# Reading a nanobody interface, substitution by substitution

The target is a DUF4259 domain-containing protein from a Myxococcales bacterium, possibly just one domain of it. The site is mostly helical, with a short loop at its edge, and the binder is a nanobody. Every structure and binding effect described here is predicted by computer, not measured.

Target sequence: MGVWGSGNLDSDGALDAVAERSGELIERIWTALQTSTSWEADESEHDELFVDLEWLLAADAGGCLSVWNMPPLAALEPVLAMWLEGWSAYYDGLAGPEFKAERRGVIDATFQRLRELSQRRDEQRAE

Starting nanobody: QVQLVESGGGLVQPGGSLRLSCAASGFTISSAIMGWYRQAPGKQRELVARFFNEDFTFYADSVKGRFTISGDNAKNTVYLQMNSLKPEDTAVYYCNALSIKSSGDRKLEQYWGQGTQVTVSS

Predicted structure:
């Protein structure tokens, strides 16, 4: 059993658990991005997706995320584009274009951070 | 011009197997995310499987362990091997391709085949 420090993540067992939990969260997000085929004018059916994305990004910021199981960036980009086309076609911005534009900006920033995780995945797998 | 042509559908008894093919032209399958969707009467179209390169696949929970997606770059063709078929698998199956231009506009390119019917019935 590999242990190399006193930190909570300084062991092979802890890193294995990080990898497993990272993979489960990533799979949930990836499934949601690909299977969102029913669109409503309000976007409440996507609340869980964005909560999961916040968890993913917080875990990364805290050093608790393995990107190994992220989709390749080349696979992620078309899926995000498809999701955004659906969102843009159906979301009515609470009857206002200014709020829709603000919400789009938040989504774009979130998806850019997700792309960065896939880019790191690609870089790690090329090593 | 991009074209996706499905084949291999048919009538099969529960527990049987079928292999669907999707022949692509107008682009190289290695440059796109290939996928299979299905639509049963009165239901929304649903994703069944996706394939990107030999290393990256995705399966809907309802088909995991029974269906396998694969590709043959030399024939520019994607396959869906469907085993242990159930009546619930009855649907029209559609081949799908997604890609994004490598240019900076990030425009989605999405293509669909015309579908092939799969019927699982005794």
């Amino acid at each position: 059993m590999g242990v190399w420090g006193s930190g909570n993540l300084d062991s092979d067992g802890a890193l294995d658990a990080v990898a497993e939990r990272s993979g489960e969260l990533i799979e949930r997000i990836w499934t949601a991005l690909q299977t969102s085929t029913s669109w409503e004018a309000d976007e409440s059916e996507h609340d869980e997706l964005f909560v999961d994305l916040e968890w993913l990004l917080a875990a990364d910021a805290g050093g608790c995320l393995s990107v190994w199981n992220m989709p390749p960036l080349a696979a992620l980009e078309p899926v995000l584009a498809m999701w955004l086309e659906g969102w843009s076609a159906y979301y009515d911005g609470l009857a206002g274009p200014e709020f829709k534009a603000e919400r789009r900006g938040v989504i774009d920033a979130t998806f850019q951070r997700l792309r960065e995780l896939s880019q790191r995945r690609d870089e790690q797998r090329a090593e | 011009q991009v074209q996706l042509v499905e084949s291999g559908g048919g009538l099969v008894q529960p527990g049987g197997s079928l292999r669907l093919s999707c022949a692509a032209s107008g682009f190289t399958i290695s440059s796109a995310i290939m996928g299979w969707y299905r639509q049963a009467p009165g239901k929304q179209r649903e994703l069944v499987a996706r394939f990107f390169n030999e290393d990256f696949t995705f399966y809907a929970d309802s088909v995991k362990g029974r269906f396998t997606i694969s590709g043959d770059n030399a024939k520019n063709t994607v396959y869906l091997q469907m085993n242990s078929l159930k009546p619930e698998d009855t649907a029209v199956y559609y081949c799908n391709a997604l890609s994004i231009k490598s240019s900076g506009d990030r425009k989605l390119e999405q293509y669909w085949g015309q579908g092939t019917q799969v019927t699982v019935s005794s």

Residues are numbered sequentially along each chain, not by an antibody scheme. At the start, the nanobody's CDR2 loop faces the target around Trp30 and Pro72, while CDR1 and CDR3 meet the helix carrying the target's Pro78. All substitutions are in the nanobody. Each mutant is built on and compared with the working design, the best one so far.

## 1. Positions 56, 58 and 108

Q: What happens with arginine in place of Phe56 and tyrosine in place of Phe58, both in CDR2, plus tyrosine in place of CDR3's Leu108?

A: The mutant comes out behind in the prediction. Arg56 gains a salt bridge to the target's Glu27 and a hydrogen bond to its Asn69 backbone, but leaves its Trp30 and Ala75. Tyr58 trades the target's Gln34 for Thr35, and Tyr108 trades its Pro78 for a hydrogen bond to Glu85. The nanobody's Arg50 and Lys64 lose their polar links. The new bonds apparently do not repay these losses.

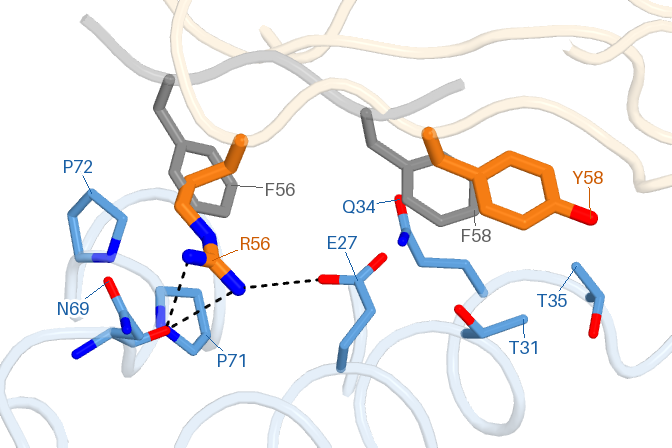
Arginine in place of Phe56 and tyrosine in place of Phe58 near target Glu27, Thr31 and Pro71, with old side chains gray, new ones orange and target residues blue. These views use one predicted model apiece and draw its polar contacts as dashes; the discussion ignores those that don't recur across predictions.

## 2. Position 98

Q: How does glutamate in place of CDR3's Leu98 fare?

A: It is predicted to be very damaging. Leucine lies against the target's Pro78 and Met82, whereas glutamate keeps only Met82. Burying a charge against these nonpolar side chains is probably costly.

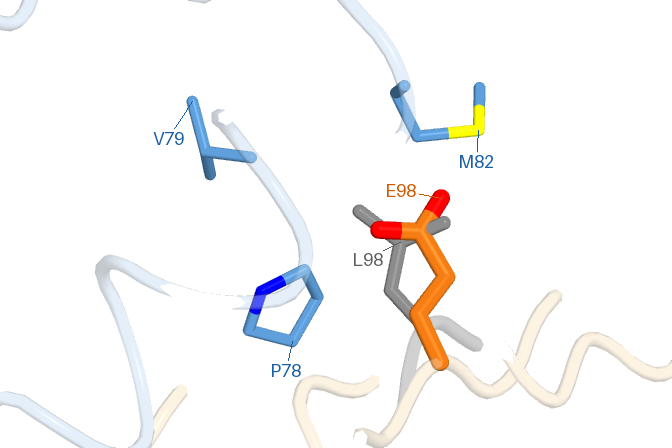
Glutamate in place of Leu98, with target Pro78, Val79 and Met82.

## 3. Positions 58, 98 and 108

Q: What about isoleucine in place of Phe58, serine in place of Leu98 and glutamine in place of Leu108?

A: This mutant falls far behind in the prediction, with no reliable binding pose. Phe58 had covered the target's Thr31 and Gln34, and both leucines its Pro78 and Met82. Losing so much hydrophobic surface may explain the result, though no single substitution can be blamed.

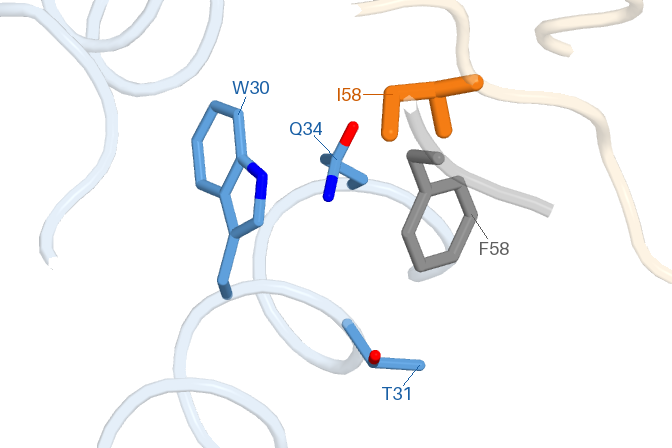
Isoleucine in place of Phe58, with target Trp30, Thr31 and Gln34.

## 4. Position 100

Q: What does serine in place of CDR3's Ile100 do?

A: The predicted damage is severe, and the nanobody's placement becomes uncertain. Isoleucine rests on the target's Glu77 and Pro78. Serine is likely too small and polar to cover that surface.

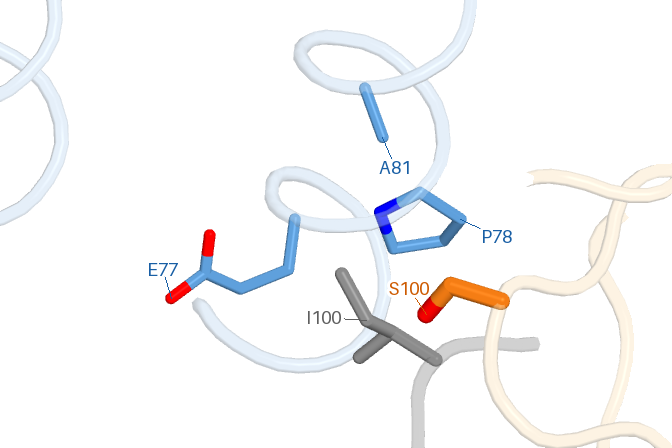
Serine in place of Ile100, with target Glu77, Pro78 and Ala81.

## 5. Positions 99, 101 and 110

Q: How does CDR3 respond to glycine in place of Ser99, threonine in place of Lys101 and asparagine in place of Gln110?

A: The mutant comes out far behind, and no dependable complex is predicted. Ser99 only grazes the target's Pro78, Gln110 only brushes its Met82, and Lys101 has no lasting partner. Direct contacts do not explain the result.

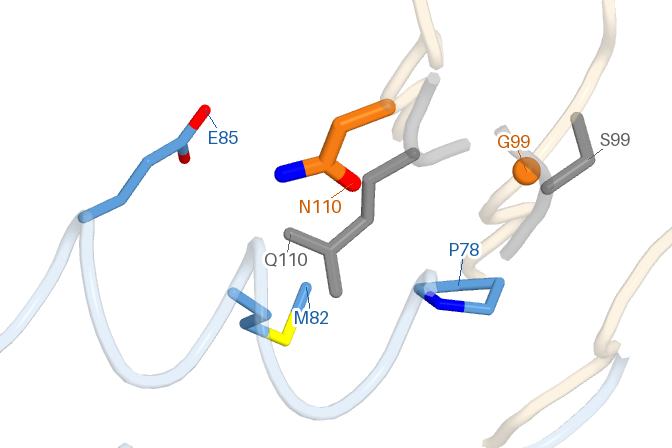
Glycine in place of Ser99 and asparagine in place of Gln110, with target Pro78, Met82 and Glu85.

## 6. Position 33

Q: What follows from arginine in place of Ile33, in CDR1?

A: It is predicted to be highly damaging, leaving the pose unresolved. Isoleucine sits against the target's Ala75 and Pro78, a nonpolar spot that probably offers a long, charged side chain neither room nor a partner.

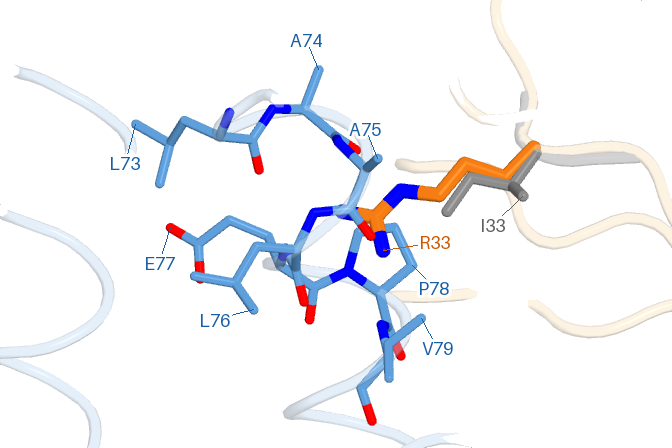
Arginine in place of Ile33, laid onto the earlier design's pose, with target Ala75, Pro78 and Val79.

## 7. Positions 56, 100 and 108

Q: What comes of lysine in place of Phe56, threonine in place of Ile100 and arginine in place of Leu108?

A: The prediction puts this mutant far behind and gives no trustworthy pose. The original residues cover the target's Trp30, Pro71, Pro72, Pro78 and Met82 between them. Making all three more polar plausibly undermines that packing.

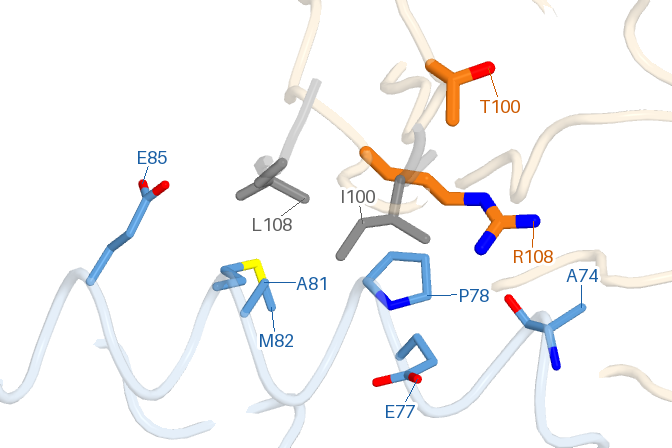
Arginine in place of Leu108 and threonine in place of Ile100, laid onto the earlier design's pose, with target Glu77, Pro78 and Met82.

## 8. Positions 52, 100 and 102

Q: What about tryptophan in place of CDR2's Phe52, with valine in place of Ile100 and proline in place of Ser102 in CDR3?

A: The mutant comes out ahead in the prediction and becomes the working design. Trp52 keeps the target's Pro72, Ala74 and Ala75, Val100 keeps its Glu77 and Pro78, and position 102 still has no stable contact. The nanobody's Ile33 now reaches the target's Trp30, and its Arg106 the target's Arg115. A broader ring or a stiffer loop could help, but the credit is shared.

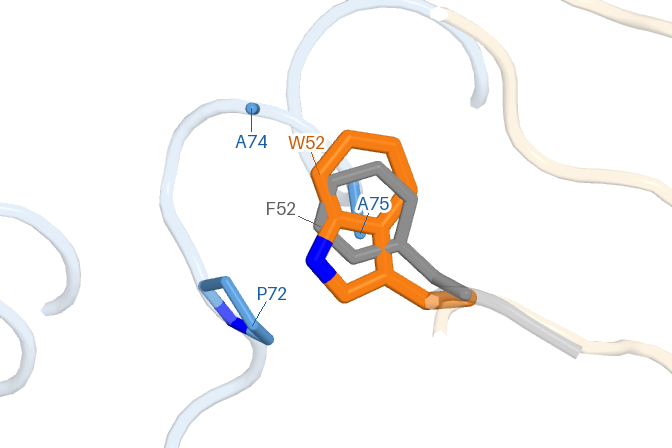
Tryptophan in place of Phe52, with target Pro72, Ala74 and Ala75.

## 9. Position 56

Q: How does methionine in place of Phe56 compare?

A: It is predicted to be strongly damaging. Methionine retains the target's Trp30, Pro71 and Pro72 but loses Ala75, and the nanobody's Ile33 slips off Trp30. A flexible chain probably matches tryptophan and proline rings less well than a flat aromatic face does.

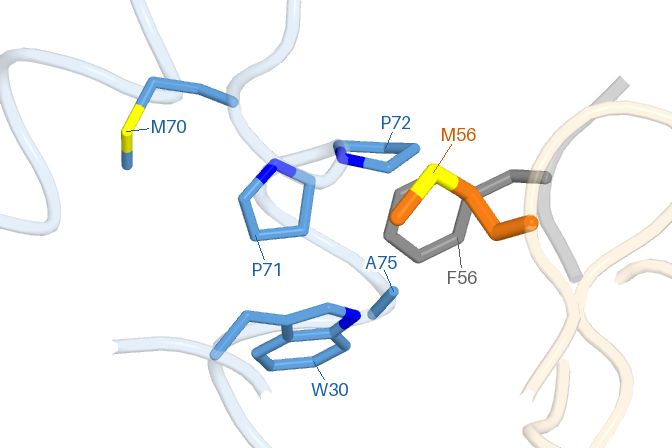
Methionine in place of Phe56, with target Trp30, Pro71, Pro72 and Ala75.

## 10. Position 58

Q: What is the effect of leucine in place of Phe58?

A: The mutant comes out behind in the prediction. Phenylalanine now spans the target's Thr31, Gln34 and Thr35, while leucine misses Thr35. The nanobody's Ile33 also loses the target's Trp30. Leucine seems to cover this helix less fully.

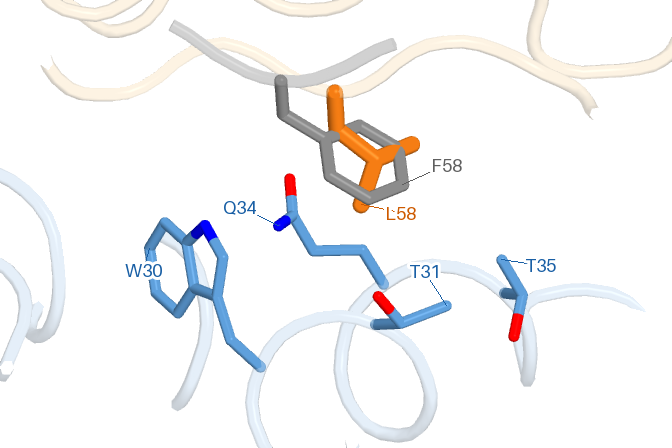
Leucine in place of Phe58, with target Trp30, Thr31, Gln34 and Thr35.

## 11. Positions 56, 98 and 100

Q: What happens with tyrosine in place of Phe56, phenylalanine in place of Leu98 and threonine in place of Val100?

A: Together they are predicted to be very damaging, and no convincing pose emerges. They add a hydroxyl by the target's Pro71 and Pro72, bulk by its Met82, and polarity by its Pro78. Any of these could be responsible.

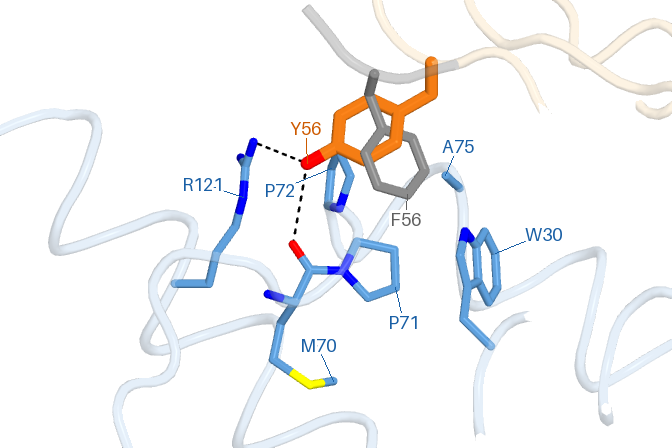
Tyrosine in place of Phe56, with target Trp30, Pro71, Pro72 and Ala75.

## 12. Position 58

Q: And methionine in place of Phe58?

A: It lands far behind in the prediction. Like leucine, it keeps the target's Thr31 and Gln34 but loses Thr35, and the nanobody's Ile33 again leaves the target's Trp30. The contacts do not show why it fares worse than leucine, though flexibility may contribute.

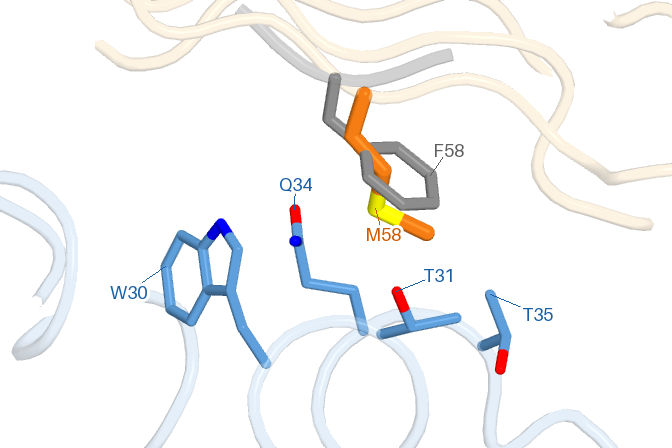
Methionine in place of Phe58, with target Trp30, Thr31, Gln34 and Thr35.

## 13. Positions 58, 100 and 106

Q: What about leucine in place of Phe58, tyrosine in place of Val100 and glutamate in place of CDR3's Arg106?

A: The predicted damage is large. Leu58 again misses the target's Thr35, while Tyr100 adds its Ala81. Arg106 had formed a salt bridge with the target's Glu77 and leaned on its Arg115 despite their like charges; glutamate does neither. Leu58 alone costs less, so one or both CDR3 substitutions probably add to the harm.

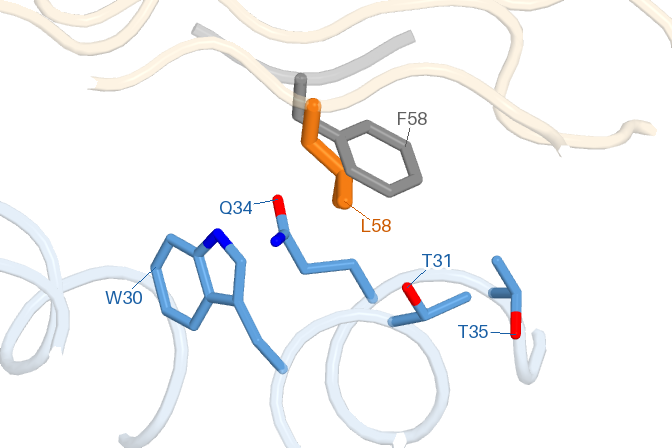
Leucine in place of Phe58, shown with target Trp30, Thr31, Gln34 and Thr35.

## 14. Position 33

Q: How does leucine in place of Ile33 fare?

A: It is predicted to be advantageous and joins the working design. Leucine keeps the target's Pro78 but gives up Trp30 and Ala75. The nanobody's Phe58 shifts from the target's Gln34 and Thr35 to Trp30, and its Asp61 nears the target's like-charged Glu27. These contacts do not readily explain the gain; leucine's different branching may let the surfaces settle better.

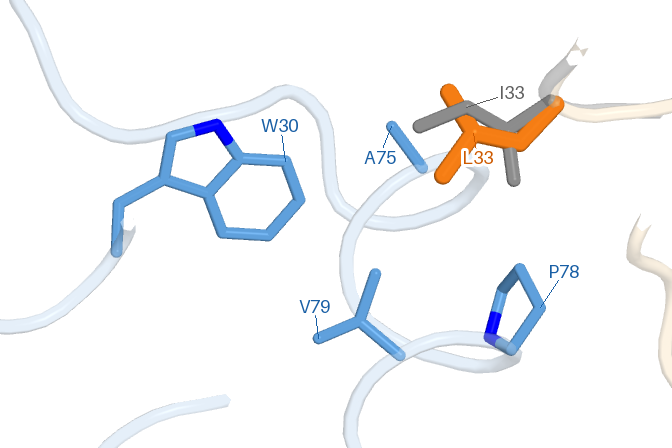
Leucine in place of Ile33, with target Trp30, Ala75 and Pro78.

## 15. Position 100

Q: What does lysine in place of Val100 do?

A: The mutant comes out far behind in the prediction. Lysine might seem a partner for the target's Glu77, yet it holds neither that residue nor Pro78, both of which valine touches. The nanobody's Arg106 also loses its salt bridge. Compact nonpolar packing appears to matter more here than charge.

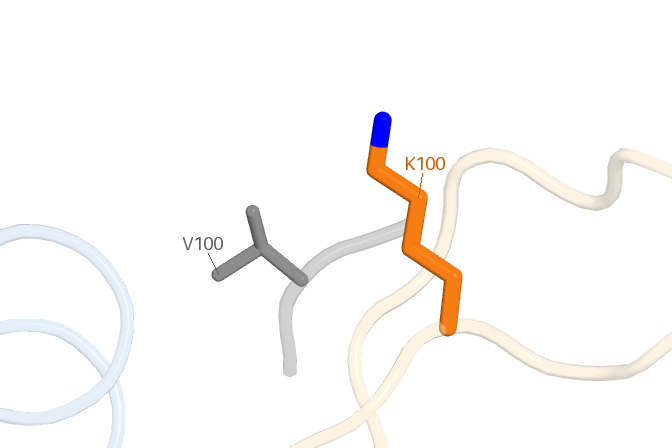
Lysine in place of Val100, with the old binder laid onto the new pose and no target residue near enough to draw.

## 16. Positions 31, 53 and 99

Q: What comes of aspartate in place of both CDR1's Ser31 and CDR2's Asn53, plus glycine in place of Ser99?

A: The set is predicted to be advantageous, and all three enter the working design. Positions 31 and 53 have no persistent target contact before or after, and position 99 still just skims the target's Pro78. The nanobody's Leu33 moves from the target's Pro78 to Trp30, and its Asp61 is no longer close to the target's Glu27. The benefit may be indirect. Gly99 also appears in mutant 5, so it is neither always harmful nor shown to help.

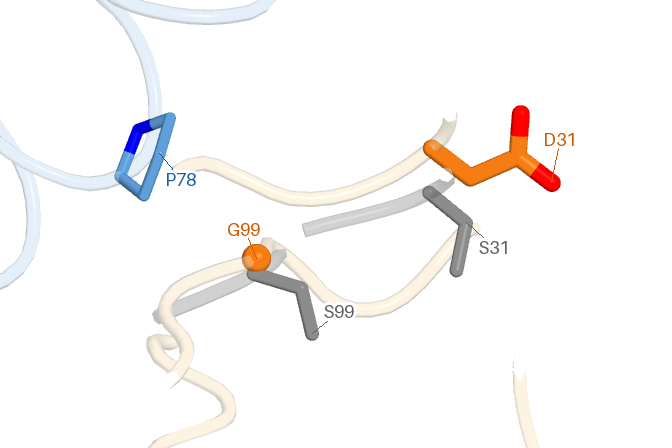
Glycine in place of Ser99 and aspartate in place of Ser31, with target Pro78.

## 17. Position 58

Q: What about tyrosine in place of Phe58, on its own?

A: It is predicted to be tolerated, finishing about level, and the working design keeps phenylalanine. The ring still meets the target's Trp30 and Thr31, and a hydrogen bond to Thr31 is added without evident benefit. Set beside leucine and methionine, this suggests that the aromatic ring is what counts.

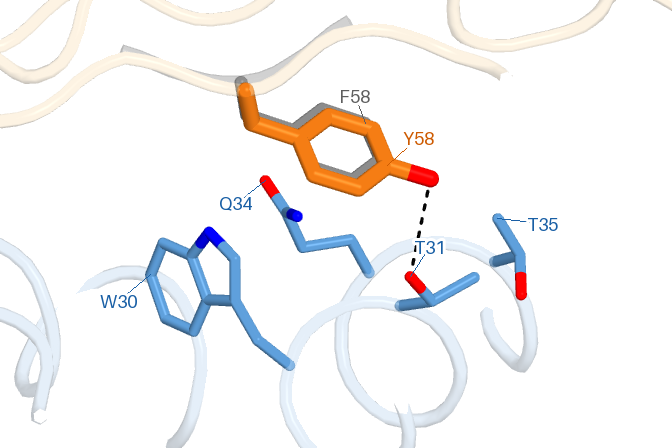
Tyrosine in place of Phe58, with target Trp30, Thr31, Gln34 and Thr35.

## 18. Positions 98, 106 and 110

Q: What happens with glycine in place of Leu98, methionine in place of Arg106 and asparagine in place of Gln110?

A: The mutant drops far behind in the prediction. Gly98 loses the target's Met82 and scarcely reaches its Pro78, while Met106 loses its Glu77 and Arg115. Asn110 settles against the target's Met82, which apparently cannot make up for the missing leucine and salt bridge.

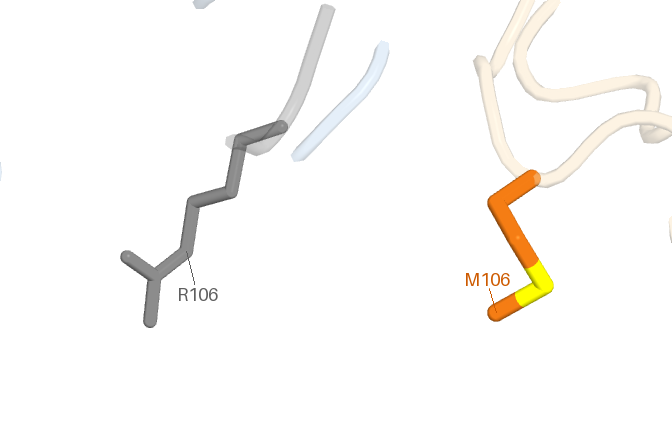
Methionine in place of Arg106, with the old binder laid onto the new pose and no target residue within drawing range.

## What this target wants

The best design overall is mutant 16, which includes the substitutions of mutants 8 and 14. It comes out far ahead of the start, with a confidently predicted interface.

Final nanobody: QVQLVESGGGLVQPGGSLRLSCAASGFTISDALMGWYRQAPGKQRELVARFWDEDFTFYADSVKGRFTISGDNAKNTVYLQMNSLKPEDTAVYYCNALGVKPSGDRKLEQYWGQGTQVTVSS

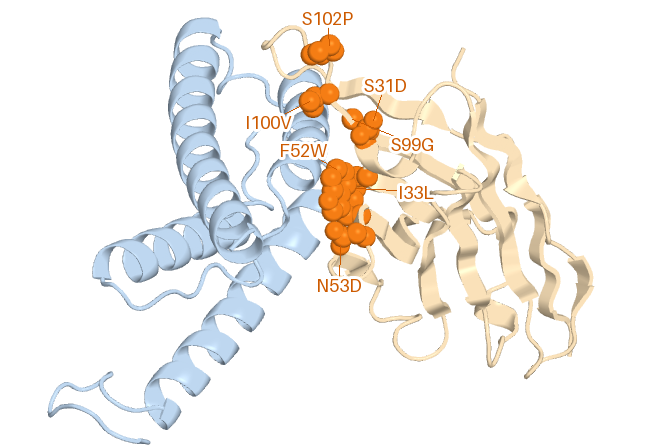
The final complex, with the target pale blue, the binder pale orange and side chains that differ from the start as orange spheres.

The predictions favor aromatic rings in CDR2: Trp52 over the target's Pro72, Ala74 and Ala75, Phe56 against its Trp30, Pro71 and Pro72, and phenylalanine or tyrosine at 58 over its Trp30 and Thr31. They favor aliphatic side chains at nanobody positions 33, 98 and 100, with Leu33 by the target's Trp30, and Leu98 and Val100 around its Pro78. Leu108 extends that packing to the target's Met82. Trp52, Val100 and Leu108 are supported only by combined substitutions.

The modelled polar links pair the nanobody's Arg106 with the target's Glu77, framework Lys64 with its Glu27, and framework Arg50 with its Gln34. The predictions argue against charges at nanobody positions 33, 98 and 100, serine at 100, and trading the rings at 56 or 58 for nonaromatic chains, even hydrophobic ones.